# Nanobody mutations against a Streptomyces ASCH domain protein

The target is an ASCH domain-containing protein from Streptomyces.

Target sequence: MNSQSLYFHPDYLDAVRAGRKTTTVRFRDPVEVGPVSLVFELDEEVILPGVVTQLTGKTVAQLSEADARADGFRDLTELHGRLRHHYPDIGPADHITVVHFRPVH

Starting nanobody, numbered sequentially along the chain: QVQLVESGGGLVQAGGSLRLSCAASRRIFNNYPMAWFRQAPGKEREFVAKISLYTGKTTYGDSVKGRFTISRDNAEYLVYLQMDSLKPEDTAVYYCAAGGKGGNPYLPESYNYWGQGTQVTVSS

Predicted complex (target, then binder):
Amino acid sequence: MNSQSLYFHPDYLDAVRAGRKTTTVRFRDPVEVGPVSLVFELDEEVILPGVVTQLTGKTVAQLSEADARADGFRDLTELHGRLRHHYPDIGPADHITVVHFRPVH
Amino acid sequence: QVQLVESGGGLVQAGGSLRLSCAASRRIFNNYPMAWFRQAPGKEREFVAKISLYTGKTTYGDSVKGRFTISRDNAEYLVYLQMDSLKPEDTAVYYCAAGGKGGNPYLPESYNYWGQGTQVTVSS
């Protein structure tokens, strides 16, 4: 069984645990449906077992307000800002993956 | 094909400095934390330094803390290891690594991606 992990900014731990963040947008990251380690970069790494349930391919321009809320943001402006911060060369025509996941527990 | 490539190794006198570079594919650089390990002849790979993906937080092995600095160049997709105050015991092959498994960052088993290594030799 292949081991895979998704790394997250530590600010998202509470939102993931609470079910407010159920997706993450990834660019140039091959992710598979199935088991995953959800890794939060706190001072000591927190690792939650999880599962990737679905992968949705679209362009950055096709992201919606619903996508932003599932990703744990208030609105699309916030989601776009975080994407540009993390992926400085990302643009509206770039293909991304909306990774659907949940913690196992 | 080749996803991590180290450079900058060489021969240096004790007390000197070197900067190692790791060129990473955009896929690896943007999606995983990155680290340096080293291996002296006859020894296990030893953790040197790690830089966190999102926060940029750095972690160092005890033997190099205060002397070595890991950093990122996001424009060039490079990770550096600045090595100052070099000692003969720093002589090793230095490896760039990138995560993907999670877990204990001090263990090589937590890293999926590895470069070929670059030799650093510190003469007394």

All structures and binding outcomes here are predictions from modeling, not measurements.

## Mutant 1

The binder's K101, in CDR3, only grazes target residues S3, S5, Y7 and S37. Claim: K101->A is predicted to bind better than the incumbent, the best design so far. Agree or disagree?

Result: Disagree; predicted binding is about equal, and the starting design stays. Alanine just brushes the target's S3, and the binder's G102 loses its backbone hydrogen bond to target Y7. The lysine side chain probably contributes little.

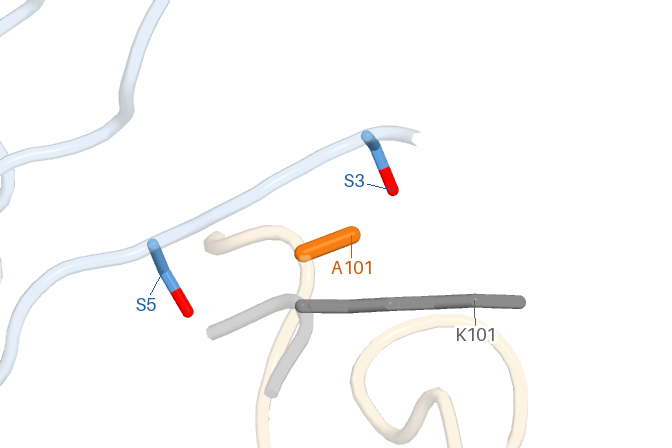
K101->A near target S3 and S5, with the old side chain in gray, the new one in orange and target residues in blue. Here and below, any dashes link polar atoms that lie close in one sampled model; some don't hold up in repeat predictions, and the text doesn't count them.

## Mutant 2

The binder's K50, in CDR2, forms a salt bridge with E45 in a target loop. Indicate whether K50->V raises, lowers or preserves predicted binding.

Result: It lowers it, and the mutation is discarded. Valine makes no lasting contact with the target. Short and uncharged, it can neither reach nor complement the glutamate, so the missing salt bridge is the likely cost.

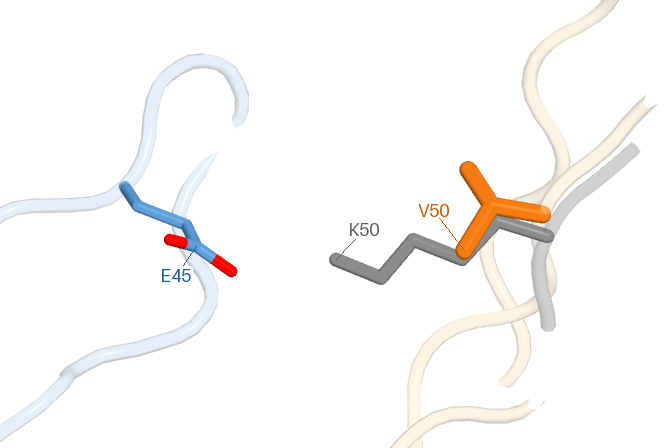
K50->V near target E45.

## Mutant 3

The binder's P33, in CDR1, rests against Y7 on a target strand. Could P33->T weaken the predicted interaction?

Result: Yes, severely, so proline stays. The mutant has no reliably modeled binding position, leaving no new contacts to interpret. Proline offers a compact nonpolar ring and restrains the backbone, and threonine may fail in either role.

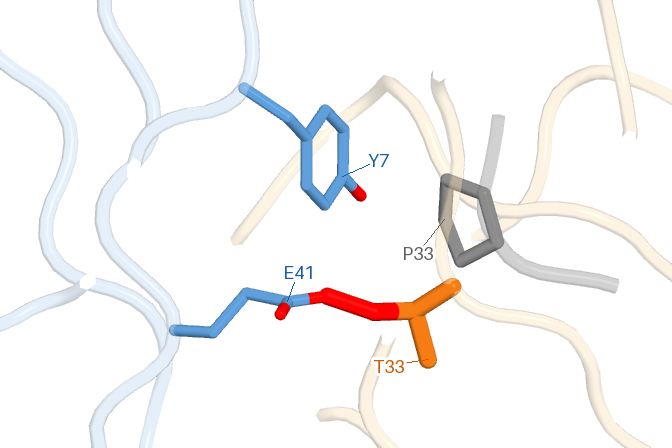
P33->T near target Y7 and E41.

## Mutant 4

The binder's Y54, in CDR2, packs against target Y7, F8, H9 and H86. It also hydrogen bonds to the backbone of Y7 and makes a backbone hydrogen bond with target E41. Would dropping Y54->G from the panel mean missing a better predicted binder?

Result: No, drop it; predicted binding declines sharply. The complex cannot be modeled with confidence. Removing the whole side chain probably takes away a central anchor among the target's rings, and glycine may also loosen the loop.

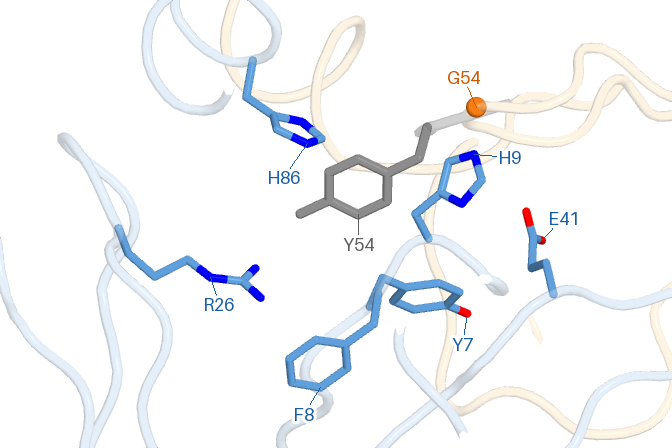
Y54->G with target Y7, F8, H9, E41 and H86.

## Mutant 5

The binder's N30, in CDR1, makes a backbone hydrogen bond with target H86 and lies against target Y87. Is the N30->S mutant expected to bind worse?

Result: No, better, and it becomes the incumbent. Serine keeps both the hydrogen bond and the packing, so the contacts do not explain the gain. A smaller polar side chain may simply fit more easily here.

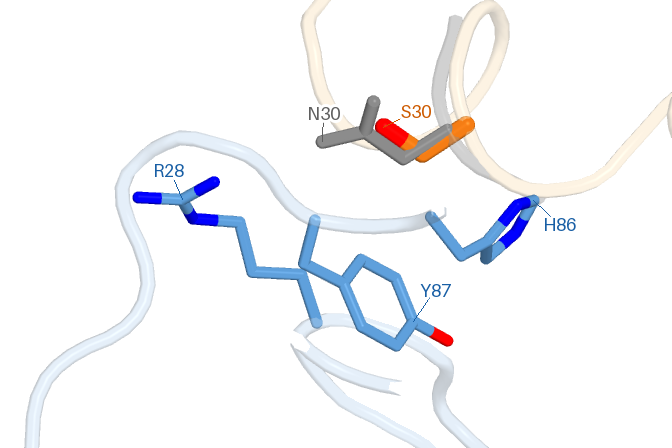
N30->S near target R28, H86 and Y87.

## Mutant 6

The binder's P33 sits against the ring of target Y7. Claim: P33->I, added to the N30->S incumbent, gives a better predicted binder. Agree or disagree?

Result: Disagree; it is predicted to bind far worse and is set aside. Again no trustworthy arrangement of the complex emerges. Polar threonine and nonpolar isoleucine both fare badly, which suggests that proline's shape or backbone restraint matters more than hydrophobicity alone.

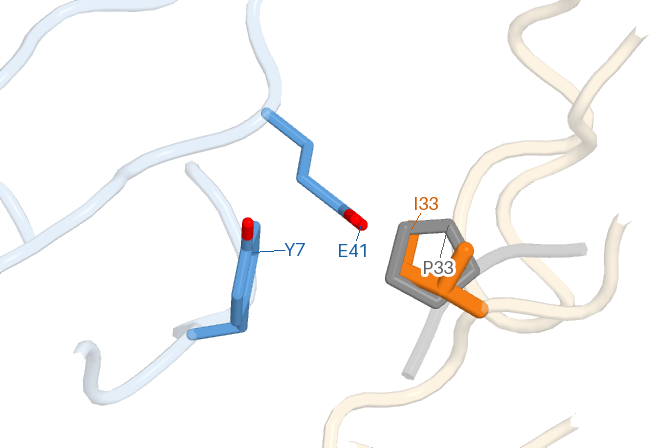
P33->I near target Y7 and E41.

## Mutant 7

The binder's L53, in CDR2, leans on target H86 and makes a backbone hydrogen bond with target E41. Indicate whether L53->R raises, lowers or preserves predicted binding.

Result: It roughly preserves it, and the incumbent stands. Arginine keeps the E41 bond and trades packing on H86 for a hydrogen bond to that residue's backbone.

Elsewhere, binder N31 gains a hydrogen bond to target Y87, and binder T55 gains a backbone bond to E41. Binder S30 loses its bond to H86, and binder Y54 its bond to the target's Y7 backbone. These gains and losses plausibly cancel.

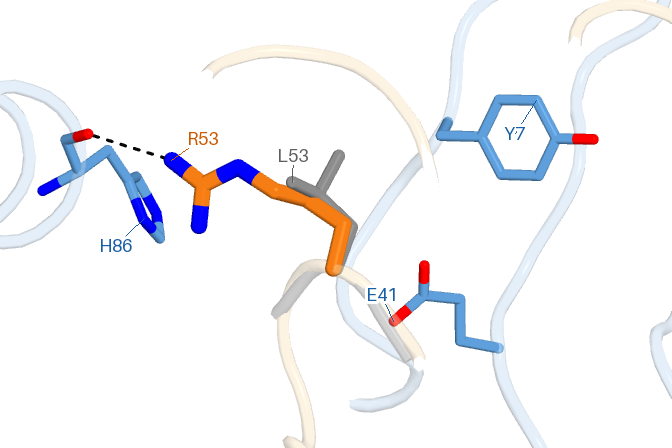
L53->R with target Y7, E41 and H86.

## Mutant 8

The binder's Y54 nestles among target Y7, F8, H9 and H86, with hydrogen bonds to the Y7 backbone and to E41. Could Y54->F weaken the predicted interaction?

Result: Unlikely; it should stay similar, and tyrosine is retained. Phenylalanine keeps the packing and the backbone bond with E41. Lacking a hydroxyl, it loses the bond to the Y7 backbone, and binder G100 also loses a backbone bond to Y7. The ring therefore seems to matter more than the hydroxyl.

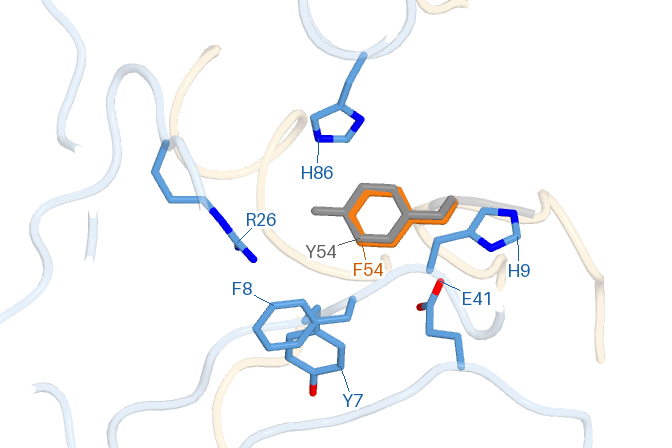
Y54->F with target Y7, F8, H9, E41 and H86.

## Mutant 9

The binder's G103, in CDR3, makes a backbone hydrogen bond with target E45. Would leaving out G103->L mean missing a better predicted binder?

Result: No, leave it out; predicted binding falls. Leucine loses the bond and only skims target E45 and I47. Binder N31 gains hydrogen bonds to target Y87 and the F27 backbone, and binder K101 gains a backbone bond to target S5, but these do not compensate. Glycine probably permits a close backbone approach that leucine obstructs.

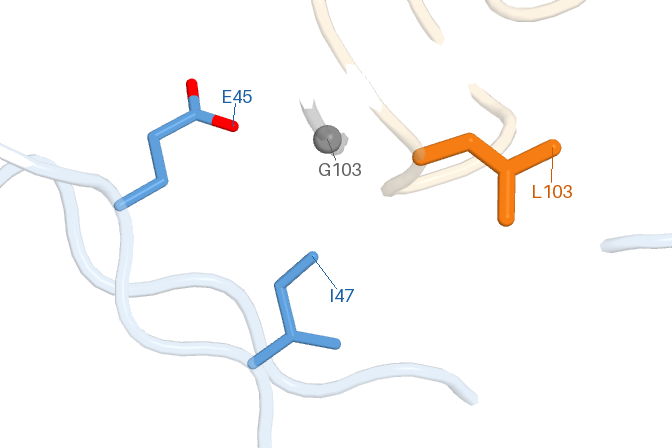
G103->L near target E45 and I47.

## Mutant 10

The binder's Y54 contacts target Y7, F8, H9 and H86 through packing, and Y7 and E41 through hydrogen bonds. Is the Y54->L mutant expected to bind worse?

Result: Yes, worse, so the incumbent is unchanged. Leucine still meets F8, H9 and H86 and keeps the backbone bond with E41, but it no longer packs against or bonds to Y7. Since phenylalanine gives up the Y7 hydrogen bond without evident cost, the lost packing is the likelier cause.

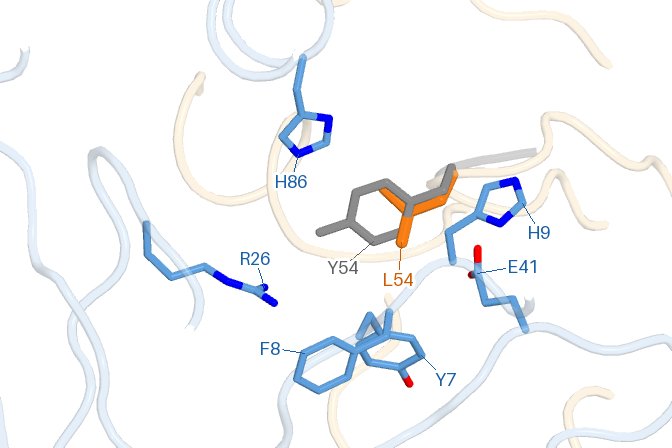
Y54->L with target Y7, F8, H9, E41 and H86.

## Mutant 11

The binder's S110, in CDR3, has no persistent contact with the target. Claim: S110->N is predicted to bind better than the incumbent. Agree or disagree?

Result: Agree, and it joins N30->S in the new incumbent. Asparagine makes no persistent contact either. Binder N31 gains a hydrogen bond to target Y87, while binder K57 loses its salt bridge with target D43. These shifts do not clearly explain the improvement, which may come indirectly through the shape of CDR3.

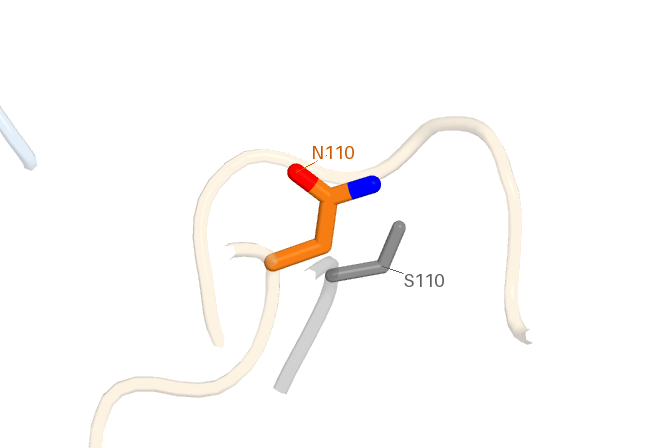
S110->N, with no target residue close enough to be drawn.

## Mutant 12

The binder's L53 packs against H86 on a target helix and shares a backbone hydrogen bond with target E41. Indicate whether L53->M raises, lowers or preserves predicted binding.

Result: It lowers it greatly, and leucine stays. Methionine keeps the E41 bond but settles against target Y7 instead of H86. Binder K57 regains its salt bridge with target D43, which is not enough. Leucine and the tolerated arginine both engage H86, so leaving that residue may be the problem, though the drop is large for so modest a change.

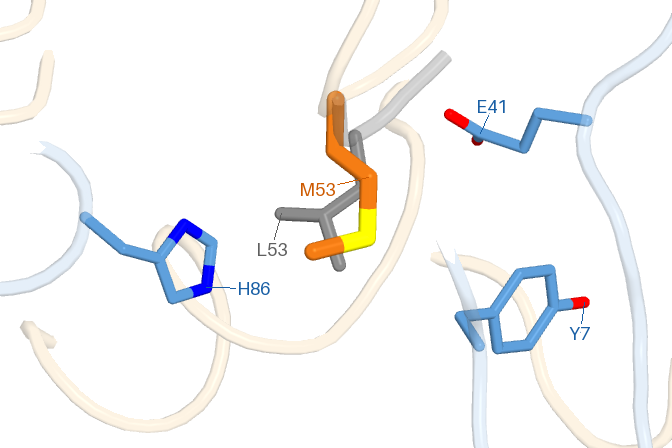
L53->M with target Y7, E41 and H86.

## Mutant 13

The binder's S52, in CDR2, makes only glancing contact with target E41. Could S52->Q weaken the predicted interaction?

Result: Unlikely; it should strengthen it, and the incumbent now carries N30->S, S52->Q and S110->N. Glutamine packs against E41 and hydrogen bonds to the backbone of target L42, although binder K57 loses a bond to the backbone of target D43. The longer side chain probably spans a gap that serine leaves open, bringing a neutral amide to this acidic loop.

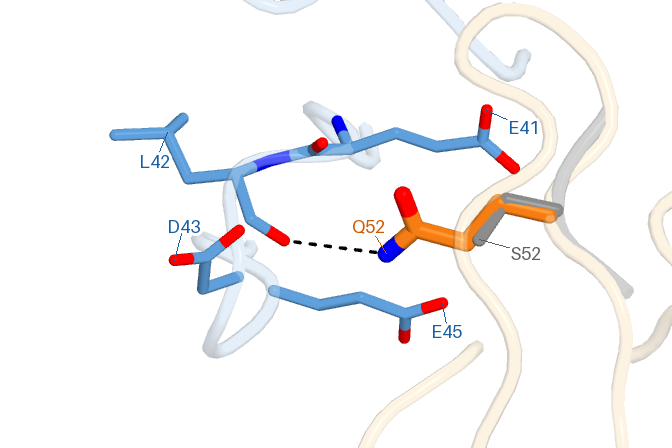
S52->Q beside target E41, L42, D43 and E45.

## Mutant 14

The binder's G102, in CDR3, makes a backbone hydrogen bond with target Y7. Would omitting G102->Y mean missing a better predicted binder?

Result: No, omit it; predicted binding drops steeply. Tyrosine packs against target S37 and I47 but loses the Y7 bond. Binder G100 and G103 also lose their backbone bonds, to target Y7 and E45 respectively. The bulky ring probably pushes this stretch of CDR3 out of place, costing more than the new packing returns.

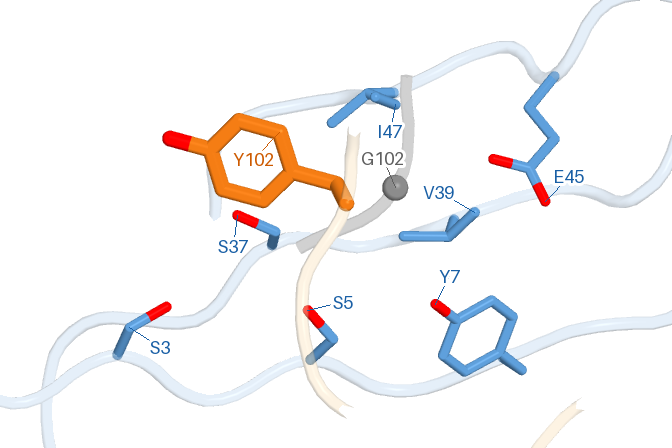
G102->Y with target Y7, S37, E45 and I47.

## Mutant 15

The binder's Y54 fills the space by target Y7, F8, H9 and H86, and hydrogen bonds with Y7 and E41. Is the Y54->R mutant expected to bind worse?

Result: Yes, worse, and it is not carried forward. Arginine retains the packing on F8, H9 and H86 and the backbone bond with E41, and binder K57 forms a salt bridge with target D43. Like leucine, however, arginine loses hold of Y7, and it also brings a positive charge near the target's R26. Both effects probably count against it.

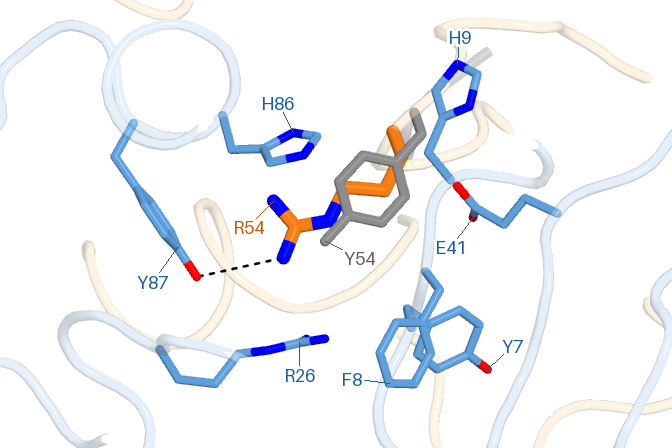
Y54->R with target Y7, F8, H9, R26 and H86.

## Mutant 16

In the current incumbent, the binder's K101 lightly brushes target S3, S5, Y7, S37, V39 and I47. Claim: in this background, K101->A gives a better predicted binder. Agree or disagree?

Result: Disagree; predicted binding is about equal, and lysine stays. Alanine makes the same faint contacts. The matching outcome in both backgrounds suggests that neither the length nor the charge of this side chain matters much.

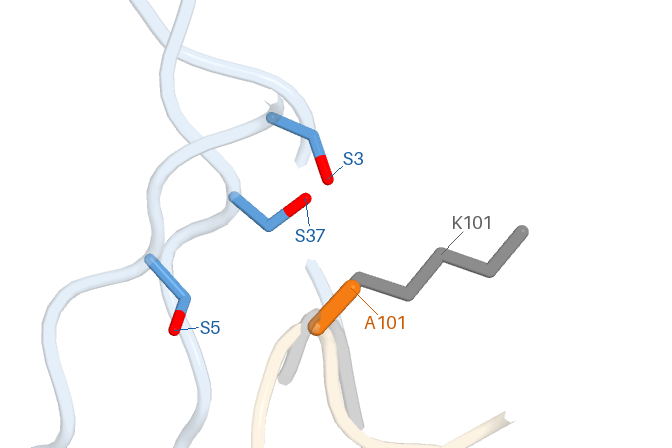
K101->A near target S3, S5 and S37.

## The best design

The best design carries N30->S, S52->Q and S110->N. Its interface is modeled with confidence, and it is predicted to bind far better than the starting nanobody.

Final sequence: QVQLVESGGGLVQAGGSLRLSCAASRRIFSNYPMAWFRQAPGKEREFVAKIQLYTGKTTYGDSVKGRFTISRDNAEYLVYLQMDSLKPEDTAVYYCAAGGKGGNPYLPENYNYWGQGTQVTVSS

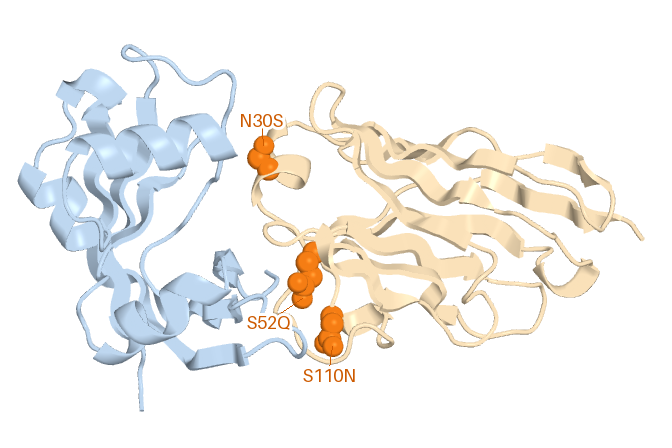
The whole final complex, with the target in pale blue, the binder in pale orange and the side chains that differ from the start as orange spheres.

## What this target wants from a binder

The predictions favor an aromatic ring at binder position 54, set among target Y7, F8, H9 and H86. Tyrosine and phenylalanine serve about equally, while leucine, arginine and especially glycine fall short. Target Y7 also meets binder Y32 and P33, and that proline is best kept, since both branched replacements fare very poorly.

Along the target's acidic loop, the models favor lysine at binder position 50 to pair with E45, and glutamine at 52 to reach E41 and the L42 backbone. Binder position 53 appears to need contact with target H86, which leucine or arginine supplies and methionine does not. Serine is preferred to asparagine at binder position 30, beside target H86 and Y87.

In CDR3, binder G100, G102 and G103 form backbone hydrogen bonds with target S5, Y7 and E45. The predictions favor keeping these bonds and avoiding bulk at 102 and 103, even when it offers new packing. Binder position 101 accepts lysine or alanine, and asparagine is favored over serine at 110 for reasons the contacts leave unclear.